Binder Replacements on a GNAT-Family N-Acetyltransferase, Worked Through

The target is an N-acetyltransferase of the GNAT superfamily from Verrucomicrobiota.
Target sequence: MRITRRLKPGEWQLYRAVRLEALRESPGAFLSRYEDALGRSDESWAEQADSGAEGSDRATFVTIVDRPVGVVSLYLDEVEVGELLQMWVAPEVRGGAVAGELLMAVLGWAEGNGFAVVRTEVIGKNARALRFYEKFGFALCSGDCGGGGSQLLRPVGGGGGREALPGDNFGRGGSAGGSTGERR
Starting binder, a 91-residue minibinder: MELFTIIRVNEEEQFDDLMSAARDFAKENGVPPSNILYETKPVKDKGGKPGQYLTFDFDLESKELAEKALEELKEVVDKYGLSIAFIRKPN

Computed backbone of the complex, before any changes:
Amino acid sequence: MRITRRLKPGEWQLYRAVRLEALRESPGAFLSRYEDALGRSDESWAEQADSGAEGSDRATFVTIVDRPVGVVSLYLDEVEVGELLQMWVAPEVRGGAVAGELLMAVLGWAEGNGFAVVRTEVIGKNARALRFYEKFGFALCSGDCGGGGSQLLRPVGGGGGREALPGDNFGRGGSAGGSTGERR
Amino acid sequence: MELFTIIRVNEEEQFDDLMSAARDFAKENGVPPSNILYETKPVKDKGGKPGQYLTFDFDLESKELAEKALEELKEVVDKYGLSIAFIRKPN
Repeated sequence: MRITRRLKPGEWQLYRAVRLEALRESPGAFLSRYEDALGRSDESWAEQADSGAEGSDRATFVTIVDRPVGVVSLYLDEVEVGELLQMWVAPEVRGGAVAGELLMAVLGWAEGNGFAVVRTEVIGKNARALRFYEKFGFALCSGDCGGGGSQLLRPVGGGGGREALPGDNFGRGGSAGGSTGERR
Repeated sequence: MELFTIIRVNEEEQFDDLMSAARDFAKENGVPPSNILYETKPVKDKGGKPGQYLTFDFDLESKELAEKALEELKEVVDKYGLSIAFIRKPN
């Protein structure tokens, strides 16, 4: 039975296991290195895991079968902007629903916690990761968006606030009622 | 063809020029304005300075129109030194 959920307080060994497996299996996909992570103290792992299990500014989600086979984290980078990182799914469950379930779970959490936008970075020439994120509504950034790799952005939520472009001959486009208010 | 864009804007002039660029594109190319949806999502930087993400969702008849829309937005993006994220999808 497969379960995708947020990490619980105290689950640092589960978190460590899936993070070490991710770094060993896909070393080019992450900035952290397996050898460095392997040398971390138990206390360091527990602190990081608990920060993702509790509160409103960080979250870690895992997929568990008989063991953890997937992980993703989100943390607050700017007010209402989150950075998504650590996305990984074990080879035996790739191509199925696990990566999408993880992504949708963390995006749902971000929406419930007032995030406006999620940002992520794809390192190197990882076309599969780029296609995956684009499939789930991430847009590839052109120009200076920070970071060393490909930066992608996604608005949080379903776009229920989208409005049609005003259709009239106002000067610089004028104010149609839907774009107004405080001009924010 | 769908073109979806996201642009971080920090000033009212930038927002106004992007809205004007989208309207000018629609007028110049016979695209109904109802085929172009927009939304703003307010944010603040770490110093508390307000900004917003402006999105456009263009529903267009062709790939060529999507490229023209993107080019019109990029002129404003380049003018102010902003950045634009975008994706194109077949309808």
No laboratory measurement stands behind what follows; the structures and the effects on binding are all computed predictions.

Lys44 sits in a binder loop. The first parent, meaning the best design so far, is the starting binder itself. What does K44G do, removing a long, charged side chain?
Result: The replacement is predicted to be harmless, with affinity about unchanged, and the parent stays as it was. Lys44 lies against the target's Val79. Gly44 has no side chain to do this, but its backbone hydrogen-bonds with the backbone of Val79, and the binder's Asp45 now touches Glu78. The new backbone bond may make up for the lost side chain.

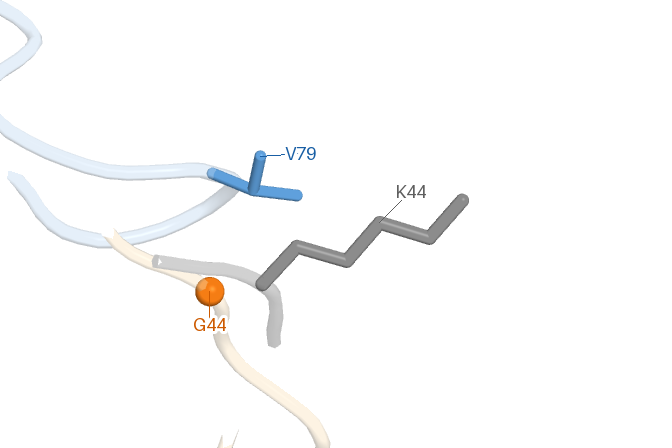
K44G, with the old side chain in gray, the new residue in orange and the target's Val79 in blue. Throughout, dashed lines are the polar contacts of just the one model drawn; the text follows the consensus of the predictions, so the two can differ.

Tyr53 is on the binder's third strand. Y53F removes only its hydroxyl group and keeps the ring. Does that matter?
Result: Predicted binding is stronger, and Phe53 is carried forward in the new parent. Tyr53 packs against the target's Val81 and Val117; Phe53 packs against Glu80, Val81 and Ala116. The whole pose also shifts. The binder's Ile6 gives up Leu153 and Pro155 for Val117, Lys41 leaves Pro155, and Ser83 and Ile84 gain hydrogen bonds with Asp144. A purely nonpolar ring probably suits Val81 and Ala116, though the shift may contribute as well.

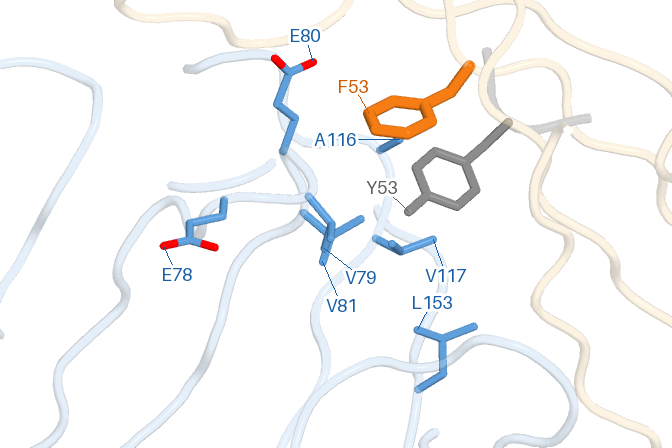
Y53F beside the target's Glu80, Val81, Ala116 and Val117.

The next round makes two replacements together: Y38N on the second strand and A85N on the fourth. Both bring in a polar amide, one in place of a large aromatic ring and the other in place of a small methyl group. How does the pair fare?
Result: Predicted binding is much weaker, and neither replacement is kept. Tyr38 bonds to the target's Glu163 and packs on Glu163, Ala164 and Leu165. Asn38 keeps the backbone pairing and bonds to Glu163's backbone, but the packing is gone. Asn85 still touches Cys145 and adds Cys141 and a bond to Cys145's backbone. Elsewhere, Ser83 and Lys89 each lose a hydrogen bond. The lost aromatic packing is a likely cause, but the round cannot separate the two replacements.

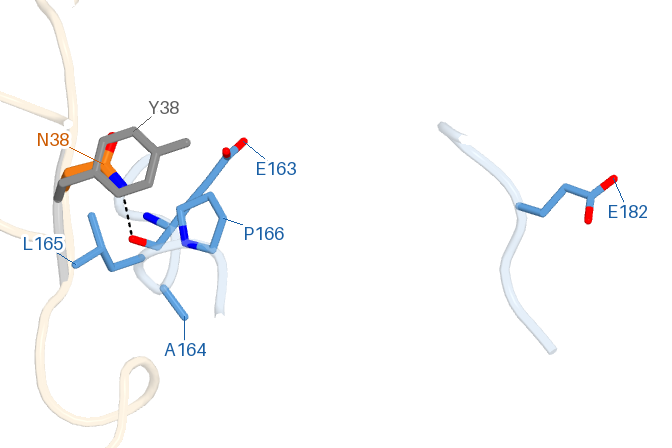
Y38N beside the target's Glu163, Ala164 and Leu165.

Pro33 is in the loop before the second strand, and Ala85 is on the fourth. What if P33H and A85S are made together, each adding a side chain that can hydrogen-bond?
Result: The pair is predicted to improve binding, and both replacements join the parent. Pro33 only packs on the target's Leu165. His33 keeps that contact and bonds to the backbone of Leu165 and Pro166. Ser85 gives up Ala85's contact with Cys145 for a bond to the backbone of Asp144. Ser83 loses its own bond to Asp144, so the gain is not free. The new side-chain bonds to exposed backbone probably help, in shares this round cannot assign.

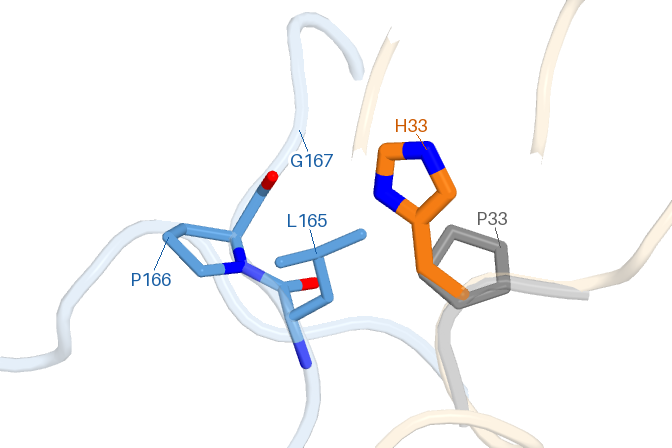
P33H beside the target's Leu165, Pro166 and Gly167.

Now consider P42Q, on the second strand, with I84N, in the loop before the fourth. Can these places accept polar amides?
Result: Together they are predicted to be very harmful, and the parent is unchanged. In the parent, Pro42 has no steady contact with the target, while Ile84 bonds to Asp144 through its backbone. With both replacements, the model no longer settles on a dependable placement for the binder, so new contacts cannot be read. The old contacts do not explain the size of the drop or show which replacement causes it.

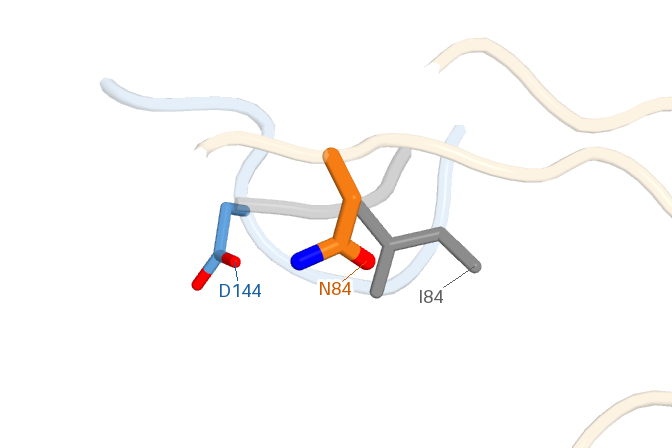
I84N laid onto the earlier design's pose, near the target's Asp144.

Lys27 is on the first helix and Leu70 on the second. K27R keeps the positive charge on a larger head group; L70V trims a nonpolar side chain. What does the pair do?
Result: Predicted affinity is higher, and both replacements are carried forward. Lys27 has no steady contact, whereas Arg27 forms a salt bridge with the target's Asp168. Residue 70 touches nothing on the target before or after. The binder's Arg88 also gains a hydrogen bond to Ser142. The new salt bridge is the likeliest source of the gain, but L70V is never tried alone, so its share stays open.

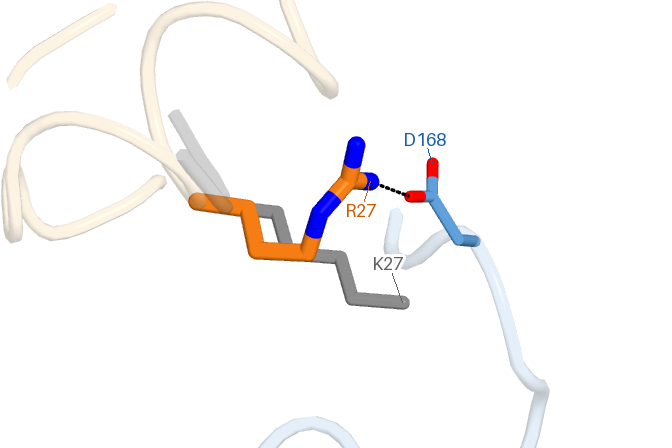
K27R beside the target's Asp168.

Arg23 is one of the first helix's contact residues, and Phe86 is on the fourth strand. R23K keeps the charge; F86Y adds a hydroxyl. Is either felt?
Result: The pair is predicted to be harmless, and the parent stands. Arg23 packs on the target's Leu165, Gly167 and Asp168 and forms a salt bridge with Asp168; Lys23 packs only on Pro166. Tyr86 keeps all of Phe86's contacts with Ser142 and Gly143. Arg88 loses its bond to Ser142, while Met19 and Tyr38 gain contact with Leu165, which may offset the losses.

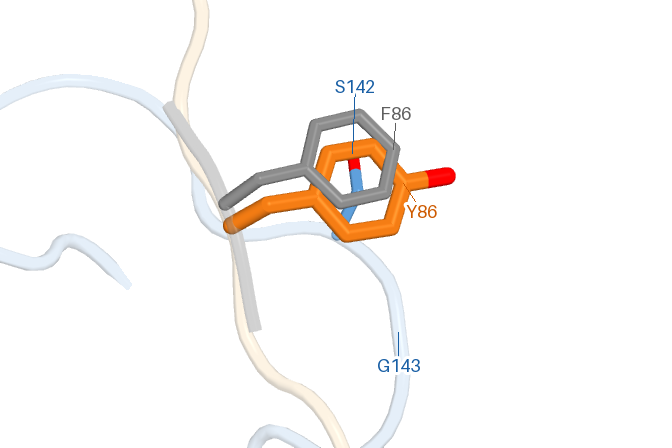
F86Y, from the round that also carries R23K, beside the target's Ser142 and Gly143.

What does F86Y do on its own?
Result: Predicted binding barely moves, so Phe86 remains in the parent. The backbone pairing with the target's Ser142 and the packing on Ser142 and Gly143 are the same with either ring. Met19 gains Leu165 and Arg88 loses Ser142. The added hydroxyl finds no partner on the target, which probably explains why it changes so little.

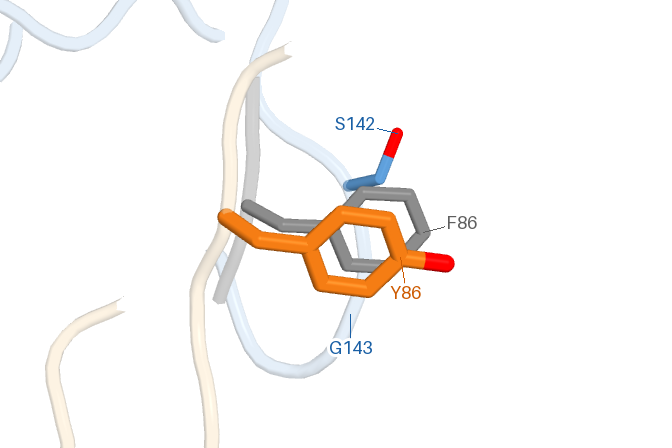
F86Y as a single replacement, beside the target's Ser142 and Gly143.

Glu39 is on the second strand. E39G, made along with F86Y, strips away its negative side chain. Is that side chain needed?
Result: This pair too is predicted to be harmless, and the parent is kept. Glu39 packs on the target's Gly161 and Arg162, and Gly39 hardly reaches them. Lys41 also loses its bond to the backbone of Val156. Glu39 forms no salt bridge with Arg162 in the parent, so its side chain may simply contribute little.

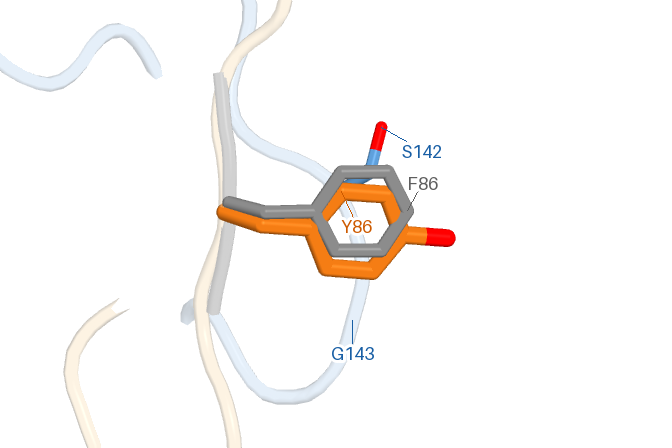
F86Y, from the round that also carries E39G, beside the target's Ser142 and Gly143.

Position 44 returns in a parent whose pose has changed. What happens when K44N puts a shorter, uncharged side chain there?
Result: The replacement is predicted to impair binding, and Lys44 stays. In this parent, Lys44 bonds to the backbone of the target's Ser56 and Asn113 and packs on Leu76 and Phe115. Asn44 keeps only Leu76 and adds a bond from its own backbone to Glu80. The shorter side chain probably cannot replace what the lysine reaches. In the starting binder Lys44 touches only Val79, which fits with glycine costing nothing there.

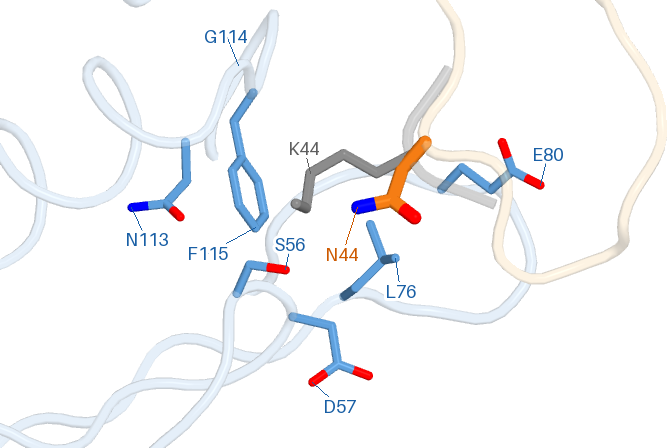
K44N beside the target's Ser56, Leu76, Glu80, Asn113 and Phe115.

R23K now comes alone. Does the first helix need arginine at this position?
Result: Predicted affinity is about the same, and the parent keeps Arg23. The salt bridge with the target's Asp168 is lost, and so is His33's bond to the backbone of Leu165. Lys23 packs on Pro166, and Met19 and Tyr38 move onto Leu165. Arg27 still pairs with Asp168, so a second positive partner may be partly redundant.

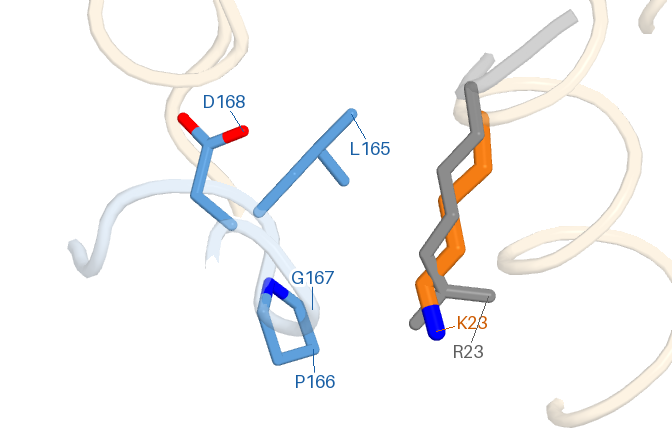
R23K beside the target's Leu165, Pro166, Gly167 and Asp168.

Glu12 is on the first helix. What does E12Q, which removes a negative charge, do when combined with F86Y?
Result: No real change is predicted, and neither replacement is adopted. Residue 12 has no steady contact with the target as Glu or Gln, and Tyr86 again repeats Phe86's contacts. With nothing altered at the interface, a flat outcome is what one would expect.

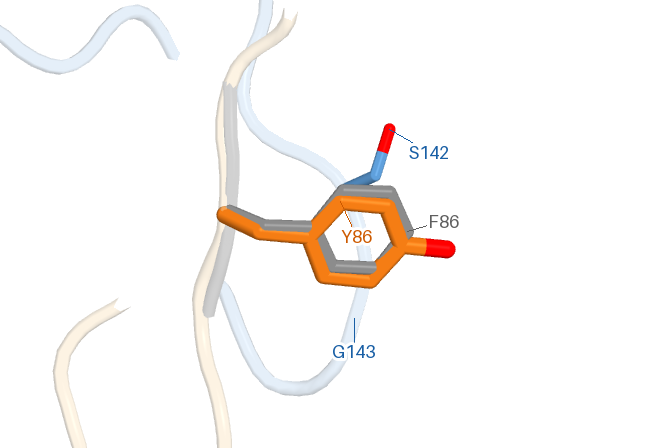
F86Y, from the round that also carries E12Q, beside the target's Ser142 and Gly143.

Ser83 is in the loop before the fourth strand, and Ile87 is on the strand itself. S83Q lengthens a polar side chain, and I87V shortens a nonpolar one. What follows?
Result: Predicted binding is weaker, and the parent is retained. Gln83 touches the target's Asp144 just as Ser83 does. Val87 keeps Ala139 and Leu153 but loses Pro155, while Phe53 gains Glu80. The smaller nonpolar side chain may fill its site less well, though S83Q cannot be cleared of blame.

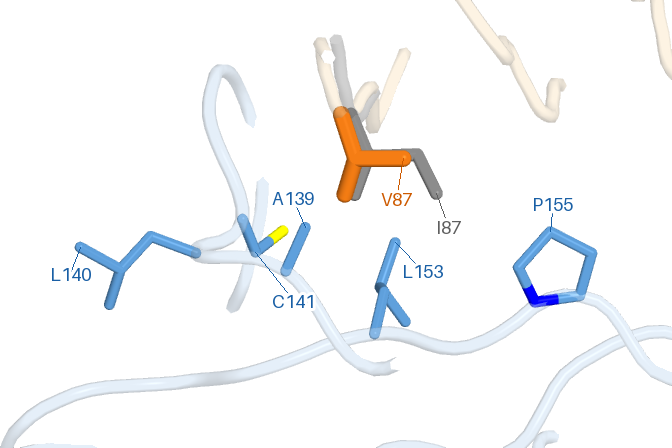
I87V beside the target's Ala139, Leu153 and Pro155.

Lys46 is in a loop and Arg88 on the fourth strand. Can K46Y and R88F put aromatic rings in place of two positive charges?
Result: Together they are predicted to be harmful, and both are dropped. Lys46 packs on the target's Leu76, but Tyr46 only grazes Glu80. Arg88 bonds to Ser142, but Phe88 only grazes Ala139. Lys89 also loses its bond to the backbone of Gly137. The rings seem to find little to pack on. Arg88's bond also disappears in harmless rounds, so its loss alone is unlikely to explain the drop.

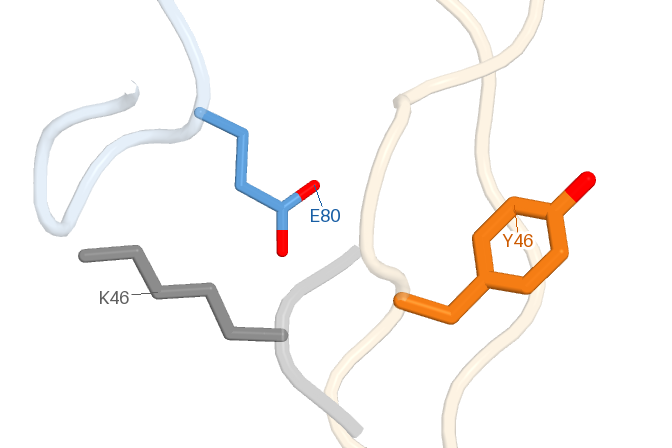
K46Y near the target's Glu80, with the old binder laid onto the new pose.

Finally, F53Y on the third strand and S85A on the fourth restore the starting residues at both positions. Does going back cost anything?
Result: Predicted affinity is lower, and Phe53 and Ser85 stay. Tyr53 gains bonds to the backbone of the target's Val79 and Glu80 but loses Ala116. Ala85 loses the bond to Asp144's backbone and packs on Cys145 instead. Tyrosine's extra bonds evidently do not make up for the other changes, which agrees with the earlier gain from Y53F alone.

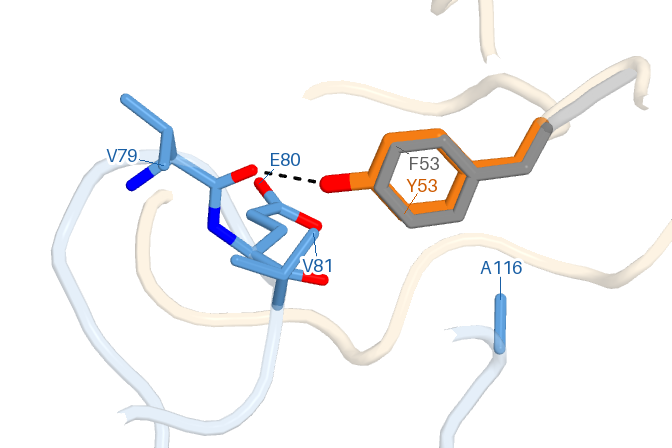
F53Y beside the target's Val79, Glu80, Val81 and Ala116.

The best design is therefore the parent that emerged from the K27R and L70V round. It differs from the starting binder by K27R, P33H, Y53F, L70V and A85S, and its predicted binding is far stronger.
Final binder: MELFTIIRVNEEEQFDDLMSAARDFARENGVPHSNILYETKPVKDKGGKPGQFLTFDFDLESKELAEKAVEELKEVVDKYGLSISFIRKPN

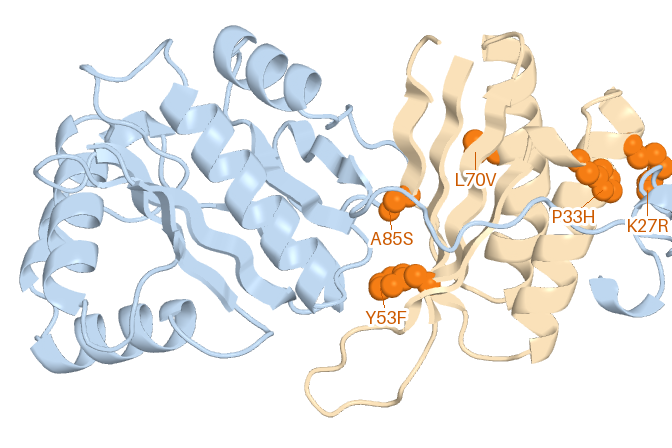
The whole final complex, target in pale blue and binder in pale orange, with the side chains that differ from the start shown as orange spheres.

What does this target want from a binder? The predictions favor a nonpolar aromatic ring at position 53, against Val81 and Ala116; phenylalanine beats tyrosine there, most clearly in the round that tests it alone. They also favor keeping Tyr38 against Glu163, Ala164 and Leu165, and Ile87 against Ala139, Leu153 and Pro155, although the evidence at both comes from paired replacements.

Around these contacts, the target offers backbone and charge to bond with. Long, positive Lys44 suits the loop near Ser56 and Asn113 once the pose has shifted. Small, polar Ser85 suits the backbone of Asp144, and His33 that of Leu165 and Pro166, with shares unresolved. Asp168 appears to welcome arginine at position 27, while position 23 accepts either arginine or lysine. Positions 12, 39 and 86 tolerate the replacements tried.

The predictions advise against asparagine at position 44, and against the pairs Y38N with A85N, P42Q with I84N, S83Q with I87V, and K46Y with R88F. Within each pair, which replacement does the harm remains unknown.